# Mutating an antibody Fv against an Okeania DUF4327 protein

The starting design is an antibody Fv whose heavy chain (HC) and light chain (LC) sit against the acidic C-terminal region of a DUF4327 family protein from Okeania. All structures and binding effects here are computed; none is measured.

Target: MSQKVIHQMEKFQRQVNSLVESNIIKPTDSIWKIALLFGDKWPYWKKQLQDFDFSMQDPIGEILVVEVWEED

Starting design: VH: QVQLVQSGAEVKKPGSSVKVSCKASGGSSRRIVISWVRQAPGQGLEYLGYISITYGFTRYNQKFKGRVTITADKSTSTAYMELSSLRSEDTAVYYCARAGDRDIDYNSLLYWGQGTMVTVSS VL: DVVMTQSPLSLPVTLGQPASISCRSSQSVVRRNGVNMLYWFQQRPGQSPRRLIYKASNRDSGVPDRFSGSGSGTDFTLKISRVEAEDVGVYYCMQTKKFPPTFGQGTKLEIK

Modelled complex:
């Protein structure tokens, strides 16, 4: 179960990175900006990010810098 | 094994700028974040900001925004911190630091450079 | 910014006696999942800081077991069960829950 969440967060992180590489979003944009791009799936990802203490006002780059999503 | 090696000590006049380097080597992390922390003589520790070497993304402590510029050279795994408009209060040892390879918290500061003394005097 | 307040700021201790350092935050540094984003560092004279304790209570590799961390939320403690001569230095707590990371003022441990 925790491995499933870790895999989902790594996949989500890759999706966010892809959006940055495509210039759709910038690392300096707030996390709020990606809410519009994930539509119906956003409530799930918002909850996961809140579990890691992200604020929606934080820059998107904060997602990108996470090396390991595993809880210690 | 992770090492952070910093450039040598600097003596600067007020109003000038200084640029300190930090070369990171070793470890297994694919996403390297270098934080910068300073310590005035006999004083505590103060966080300046960080850069992701991988993405070039920076975040600054608001206290230093406008005077601190953090950059990196991905090809040499080197981060740089430049502090402008130097004042005597900026006299400090400047450290770079990073998290461990398996730390979820990239600000947990497991590995530290040797420090770079910057002296600002007229 | 989250203000980290250490006490005492100066801690003279007799060799072999226990030492206790308090760290209090101006707001909670615990994540929603119960993880305390709090770290303890030791800085020996003339050296870089060394991380001793991560996530409030976990000793880093190579840290002697006479060091222990405890606490949750806003109140944290670093304890040294029996102080040795090599423990002389300044101890800092640091929180990372809210950017920027902030440090306590430091506690200078000396042998009296």
């Amino acid at each position: 179960m925790s491995q499933k969440v870790i895999h989902q967060m790594e996949k989500f992180q890759r999706q966010v990175n892809s959006l940055v590489e495509s210039n759709i979003i910038k690392p300096t944009d707030s996390i709020w900006k990606i809410a519009l791009l994930f539509g119906d799936k956003w409530p799930y990802w918002k909850k996961q990010l809140q579990d890691f203490d992200f604020s929606m006002q934080d820059p998107i780059g904060e997602i990108l810098v996470v090396e390991v999503w595993e809880e210690d | 094994q992770v090492q952070l090696v910093q450039s040598g000590a600097e003596v600067k006049k007020p109003g000038s700028s200084v640029k300190v380097s930090c070369k990171a080597s070793g470890g297994s992390s694919r996403r390297i974040v270098i934080s910068w922390v300073r310590q005035a003589p006999g004083q505590g520790l103060e966080y300046l900001g960080y850069i992701s070497i991988t993405y070039g993304f920076t975040r600054y402590n608001q206290k230093f925004k406008g005077r601190v510029t953090i950059t990196a050279d991905k090809s040499t795994s080197t981060a740089y911190m430049e502090l402008s408009s130097l004042r005597s209060e900026d006299t400090a040892v400047y450290y770079c630091a990073r998290a461990g390879d398996r730390d979820i918290d990239y600000n947990s500061l497991l590995y530290w450079g040797q420090g770079t003394m910057v002296t600002v005097s007229s | 910014d989250v203000v980290m307040t250490q006490s005492p700021l100066s801690l003279p201790v007799t060799l072999g006696q226990p030492a206790s350092i308090s760290c209090r935050s101006s707001q909670s540094v615990v994540r929603r999942n119960g993880v305390n984003m709090l770290y303890w560092f030791q800085q020996r004279p003339g050296q870089s800081p060394r991380r001793l304790i991560y996530k409030a209570s976990n000793r880093d590799s190579g840290v002697p077991d006479r060091f222990s961390g405890s606490g949750s939320g806003t109140d944290f403690t670093l304890k040294i069960s029996r102080v040795e001569a090599e423990d002389v230095g300044v101890y800092y707590c640091m929180q990372t829950k809210k950017f920027p990371p902030t440090f306590g003022q430091g506690t200078k441990l000396e042998i009296k």

Numbering is sequential along each chain. In CDR-H2, HC Tyr55 rests on target Leu64, HC Phe57 covers target Pro27, Pro59 and Gly61, and HC Arg59 pairs with target Asp58 and Glu62. CDR-H3 lies along the target's tail, while the LC reaches target Asp53 and Glu71. This design is the first running best.

## HC Arg31Tyr, Phe57Met, Arg59Lys and Arg102Ala

Problem: Would these four mutations leave the Fv binding any differently from the running best?

Solution: Yes, far more weakly, by prediction, and they are dropped. Beforehand, HC Arg31 makes a backbone hydrogen bond to target Glu67, HC Arg102 grazes target Val68, and HC Phe57 and Arg59 share target Pro59. The mutant cannot be placed reliably, and no single mutation can be blamed.

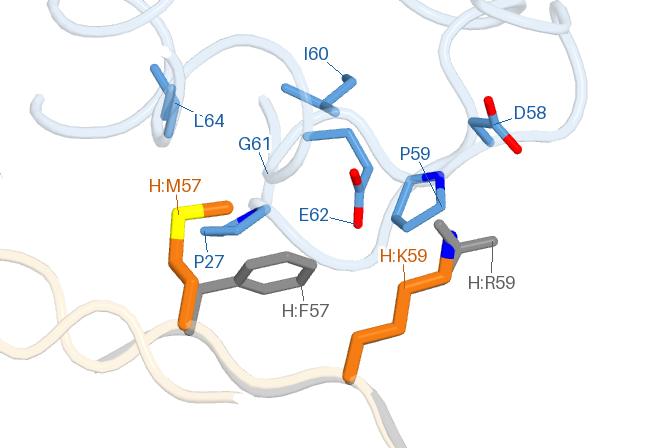
HC Phe57Met and Arg59Lys laid onto the earlier pose near target Pro27, Asp58 and Glu62, with old side chains gray, new ones orange and target residues blue. In every panel, a dashed line is a polar contact in that particular model; a bond that most other predictions lack is treated as absent in the text.

## HC Tyr106Lys

Problem: What consequence does HC Tyr106Lys have for binding?

Solution: Essentially none is predicted, so tyrosine stays. In CDR-H3, a hydrogen bond to target Glu62 becomes a salt bridge, and contact with target Val65 persists. The ring appears dispensable.

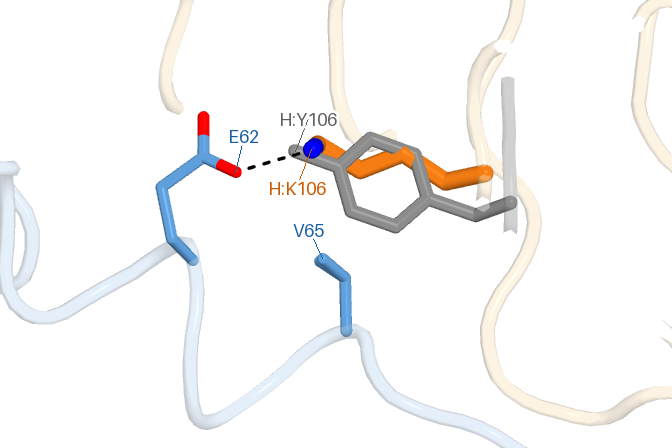
HC Tyr106Lys beside target Glu62 and Val65.

## LC Asn33Asp

Problem: Is LC Asn33Asp positive, negative or null for affinity?

Solution: Negative, the prediction says, and asparagine stays. This CDR-L1 residue hydrogen-bonds to target Glu71. The mutant's placement is uncertain, but aspartate plausibly suffers by bringing a negative charge to an acidic surface.

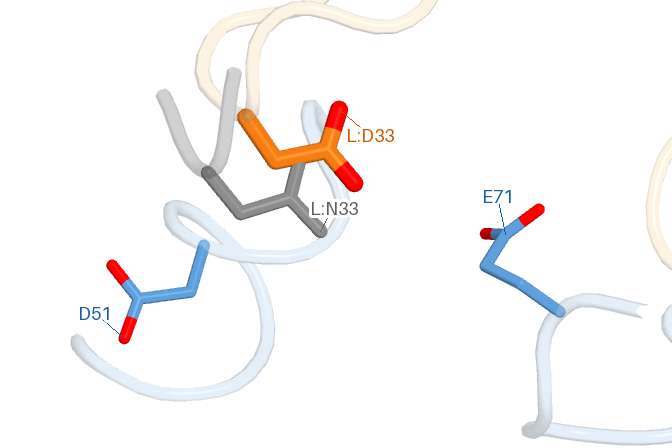
LC Asn33Asp beside target Asp51 and Glu71.

## HC Tyr55Asn with LC Arg31Val, Tyr54Lys and Lys97Tyr

Problem: Would this mutant bind differently from the running best?

Solution: Yes, predicted binding is far weaker, and it is discarded. It replaces the HC ring on target Leu64, the LC Arg31 salt-bridged to target Glu71, and the LC Lys97 beside target Asp53. Framework LC Tyr54 only brushes target Asp72. Without a dependable new pose, the cause stays unresolved.

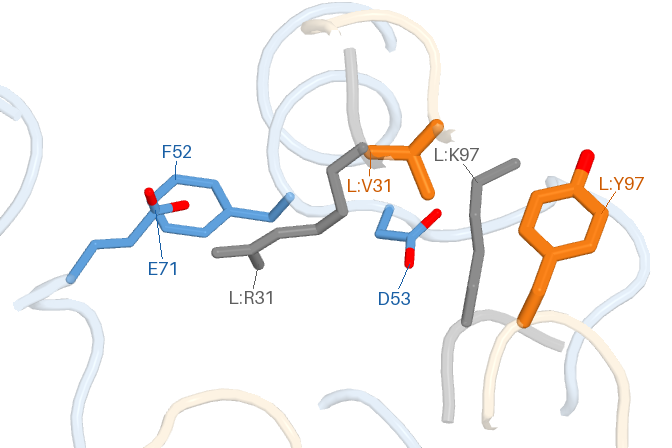
LC Arg31Val and Lys97Tyr near target Phe52, Asp53 and Glu71.

## HC Ser29Val, Tyr55Arg, Phe57Trp and Asp101Gly

Problem: What do these mutations do to binding?

Solution: Computed binding becomes weaker, so none is kept. HC Ser29 and Asp101 scarcely reach target Glu67, making the two well-packed CDR-H2 rings likelier suspects, although the new contacts are unknown.

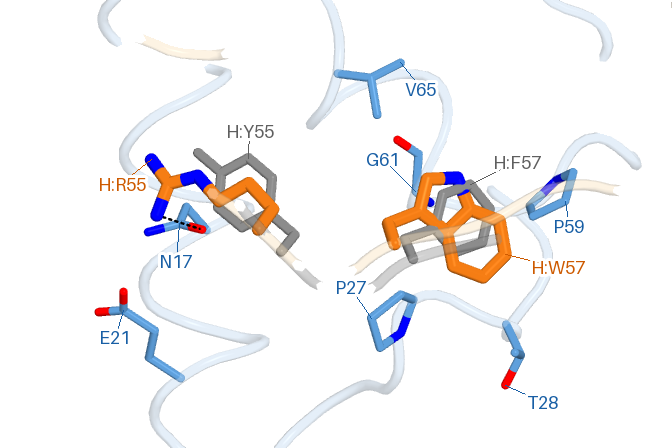
HC Phe57Trp and Tyr55Arg near target Asn17, Pro27 and Pro59.

## HC Thr58Ile, Gly100Ser, Ile104Leu and Tyr106Pro

Problem: Does this set rate as positive, negative or null for affinity?

Solution: Null is the prediction, and the running best stands. HC Leu104 keeps isoleucine's contacts with target Phe52, Trp69 and Glu71, trades Val68 for Val66, and adds a backbone hydrogen bond to Glu70. HC Pro106 holds target Val65 but loses the bond to Glu62. HC Ser100 skims target Asp72, and HC position 58 still has no lasting contact.

Elsewhere, HC Asp103 approaches the like-charged target Glu71, and HC Arg30 loses its backbone bond to target Glu67. Gains and losses may cancel.

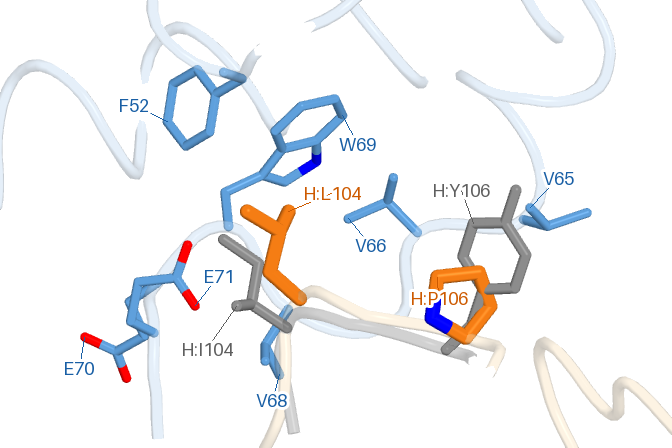
HC Ile104Leu and Tyr106Pro near target Phe52, Val65 and Trp69.

## HC Tyr55Thr

Problem: Would HC Tyr55Thr alter how the Fv binds?

Solution: Yes, it is expected to bind more weakly, so tyrosine remains. No trustworthy pose emerges, but threonine is probably too short to cover target Leu64 as the ring does.

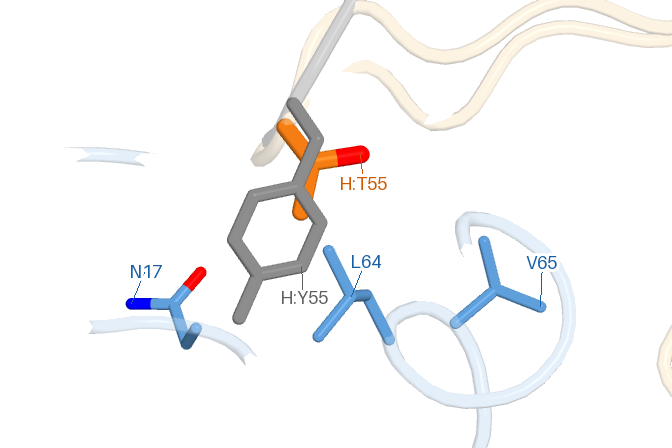
HC Tyr55Thr beside target Asn17, Leu64 and Val65.

## HC Ile104Pro

Problem: What consequence does HC Ile104Pro have for binding?

Solution: Predicted binding becomes far stronger, and this mutant becomes the running best. Proline keeps target Val68 and Glu71 but gives up Phe52 and Trp69, while HC Arg102 settles against target Val68. These contacts alone do not explain so large a gain. Proline restricts the backbone and may hold CDR-H3 in a shape suited to the target's tail.

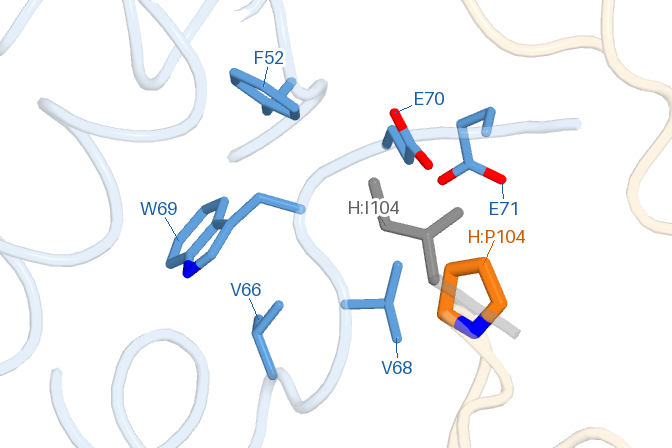
HC Ile104Pro near target Phe52, Val68, Trp69 and Glu71.

## HC Tyr55Gly, Phe57Tyr and Asp103Ser with LC Arg32Pro

Problem: Is this combination positive, negative or null for affinity?

Solution: Strongly negative, as modelled, and it is dropped. HC Asp103 and LC Arg32 make only glancing contacts beforehand. The mutant has no clear placement, but glycine removes the ring from target Leu64, and tyrosine adds a hydroxyl that may suit the target Pro27 patch poorly.

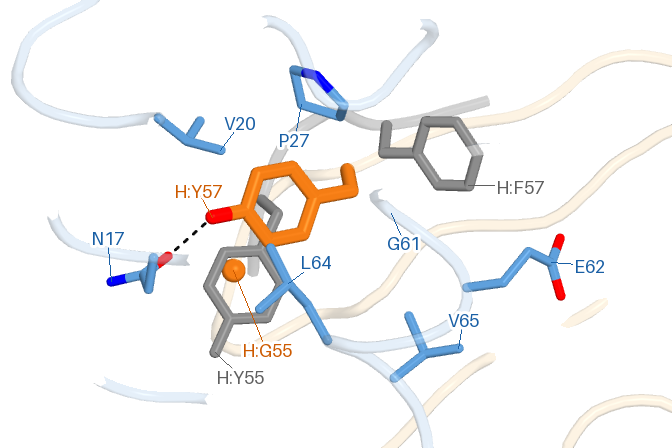
HC Phe57Tyr and Tyr55Gly near target Pro27, Gly61 and Leu64.

## HC Phe57Trp

Problem: Would HC Phe57Trp alone change binding?

Solution: Yes, predicted binding weakens, and phenylalanine stays. Both rings touch target Pro27, Thr28, Pro59 and Gly61. However, HC Arg31 loses its contacts with target Leu64 and Val65, and HC Arg59 its salt bridge to target Asp58. The larger ring seems to fit at the expense of other contacts.

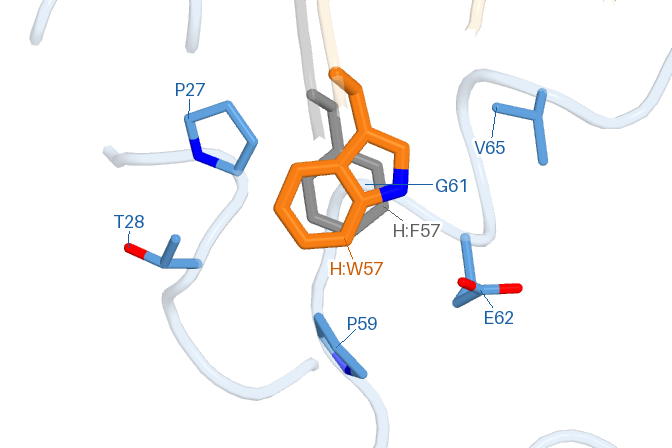
HC Phe57Trp beside target Pro27, Thr28, Pro59 and Gly61.

## LC Val35Ile

Problem: What effect does LC Val35Ile have on binding?

Solution: Computed binding is about unchanged, so valine stays. Valine in CDR-L1 leans on target Glu71, whereas isoleucine makes no persistent contact, suggesting that this contact contributes little.

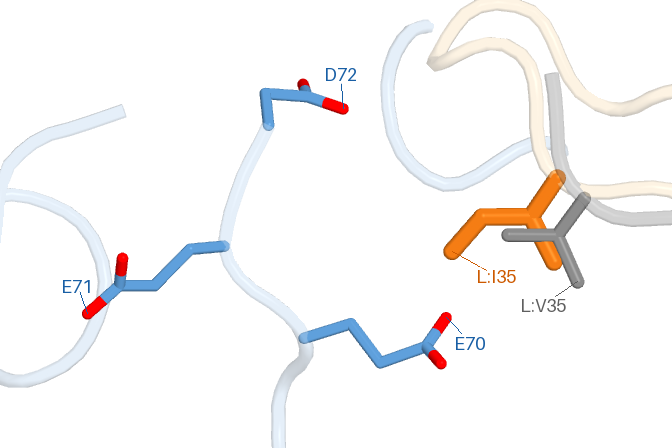
LC Val35Ile near target Glu70, Glu71 and Asp72.

## HC Tyr55Phe

Problem: Does HC Tyr55Phe rate as positive, negative or null for affinity?

Solution: Null, by prediction, and it is not adopted. Phenylalanine rests on target Leu64 as tyrosine does. Taken with the threonine mutant, this suggests that the ring matters more than the hydroxyl.

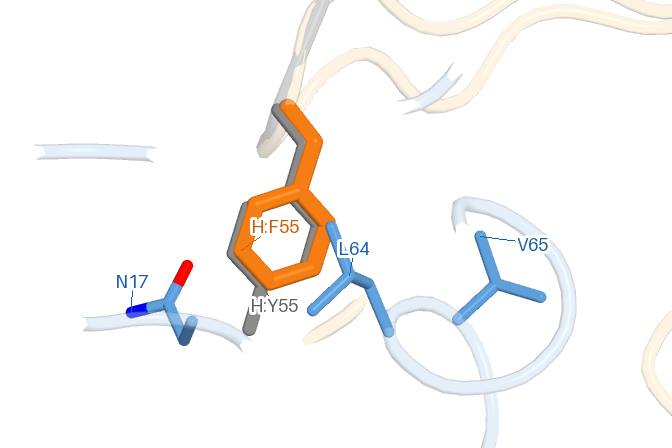
HC Tyr55Phe beside target Asn17, Leu64 and Val65.

## HC Arg31Trp, Arg59His, Pro104Leu and Tyr106Phe

Problem: Would these mutations leave the Fv binding any differently?

Solution: Yes, far more weakly in the prediction, and all are discarded. They put at risk the HC Arg31 hydrogen bond to the target Leu64 backbone and the HC Arg59 salt bridges. They also remove the favorable HC Pro104 and the HC Tyr106 hydroxyl at target Glu62. The new pose is uncertain, and these effects cannot be separated.

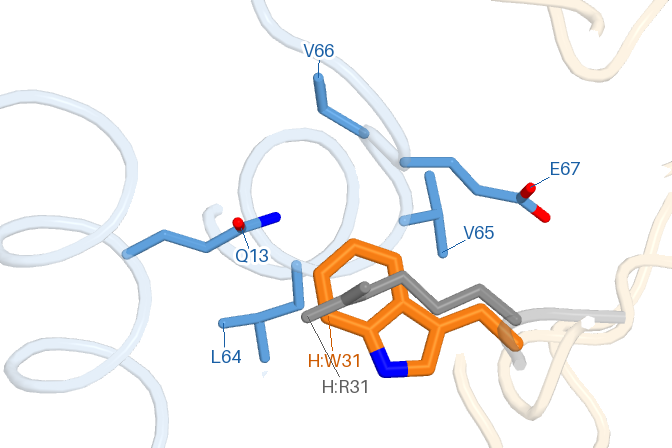
HC Arg31Trp near target Gln13, Leu64 and Glu67.

## HC Gly56Asp and Tyr106Pro with LC Val35Ile and Pro101His

Problem: What consequence does this combination have for binding?

Solution: Modelled binding becomes stronger, and all four mutations join HC Pro104 in the running best. HC Pro106 keeps target Val65 but releases Glu62. LC Ile35 leaves target Glu71 and just reaches Met1. HC position 56 and LC position 101 lack stable target contacts before and after.

The pose shifts, and HC Arg102 moves from target Val68 to lie against Trp69, hydrogen-bond to the Glu70 backbone and form a salt bridge with Glu71. That pairing with the acidic tail may explain the gain, but no single mutation can claim it.

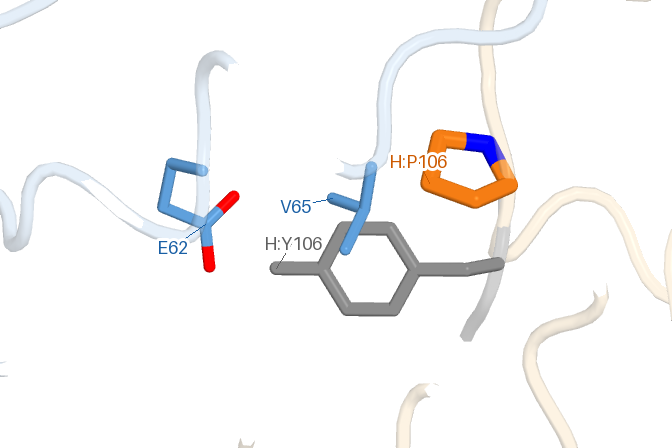
HC Tyr106Pro beside target Glu62 and Val65.

## HC Phe57Gln

Problem: Is HC Phe57Gln positive, negative or null for affinity?

Solution: It is predicted to be strongly negative, so phenylalanine remains. The mutant finds no reliable pose. Flexible, polar glutamine is probably a poor substitute for a flat, nonpolar ring against target Pro27, Thr28, Pro59 and Gly61.

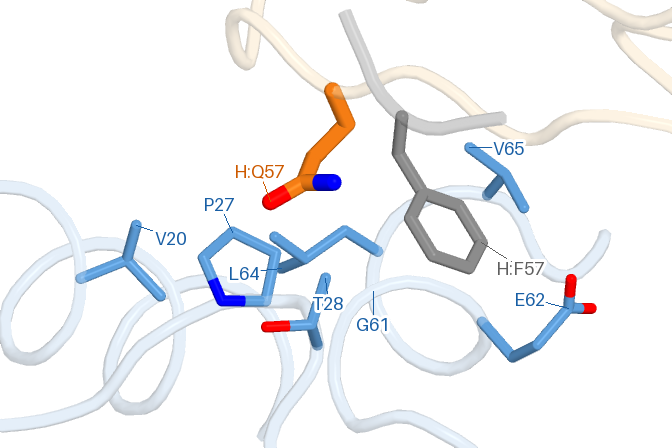
HC Phe57Gln near target Pro27, Thr28 and Gly61.

## HC Arg59Ile

Problem: Would HC Arg59Ile change binding relative to the running best?

Solution: Yes, weaker binding is expected, and arginine stays. Isoleucine gives up the salt bridge to target Glu62 and contacts Pro27, Thr28, Pro59 and Gly61, while HC Phe57 loses target Thr28 and Pro59. Lost charge pairing and competition for that patch apparently outweigh new backbone hydrogen bonds elsewhere.

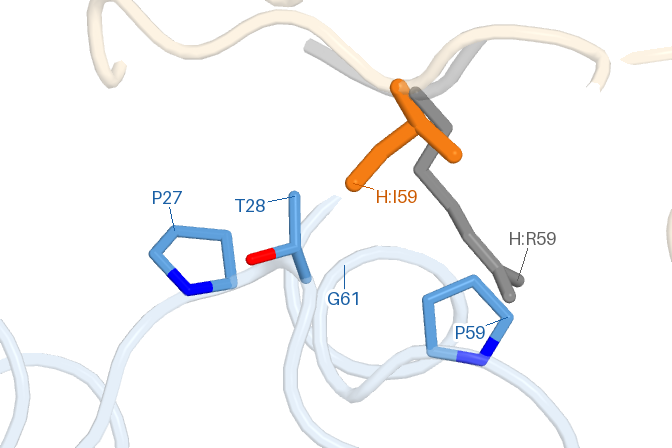
HC Arg59Ile, with the old binder laid onto the new pose, near target Pro27, Thr28, Pro59 and Gly61.

## What this target wants

The overall best carries HC Gly56Asp, Ile104Pro and Tyr106Pro with LC Val35Ile and Pro101His. It is predicted to bind far better than the start, through a confidently modelled interface.

Final design: VH: QVQLVQSGAEVKKPGSSVKVSCKASGGSSRRIVISWVRQAPGQGLEYLGYISITYDFTRYNQKFKGRVTITADKSTSTAYMELSSLRSEDTAVYYCARAGDRDPDPNSLLYWGQGTMVTVSS VL: DVVMTQSPLSLPVTLGQPASISCRSSQSVVRRNGINMLYWFQQRPGQSPRRLIYKASNRDSGVPDRFSGSGSGTDFTLKISRVEAEDVGVYYCMQTKKFPHTFGQGTKLEIK

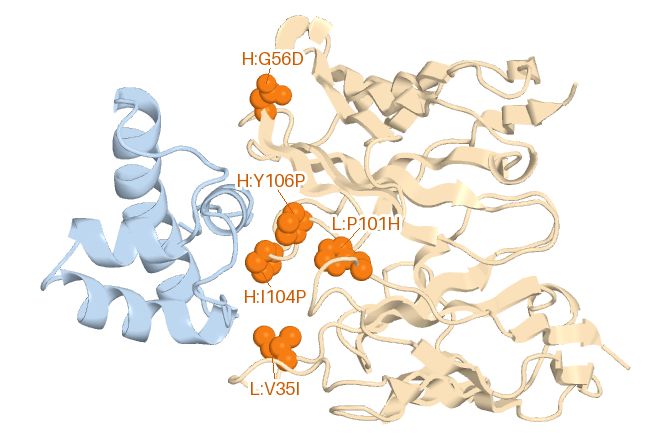
The whole final complex, with the target pale blue, the binder pale orange and side chains that differ from the start as orange spheres.

The predictions favor two aromatic rings in CDR-H2: tyrosine or phenylalanine at HC 55 over target Leu64, and phenylalanine at HC 57 on the patch around target Pro27 and Pro59. In CDR-H3 they favor proline at HC 104, the only mutation to help on its own. HC 106, against target Val65, is more tolerant, accepting tyrosine, lysine or, in combination, proline.

Around these, the favored design meets target acids with basic side chains: HC Arg59 at Glu62, HC Arg102 at Glu71, and LC Arg32 and Lys97 at Asp53. Of these, only HC Arg59 is tested alone.

The predictions argue against a small polar residue at HC 55, a bulkier or polar one at HC 57, a nonpolar replacement for HC Arg59, and a negative charge at LC 33.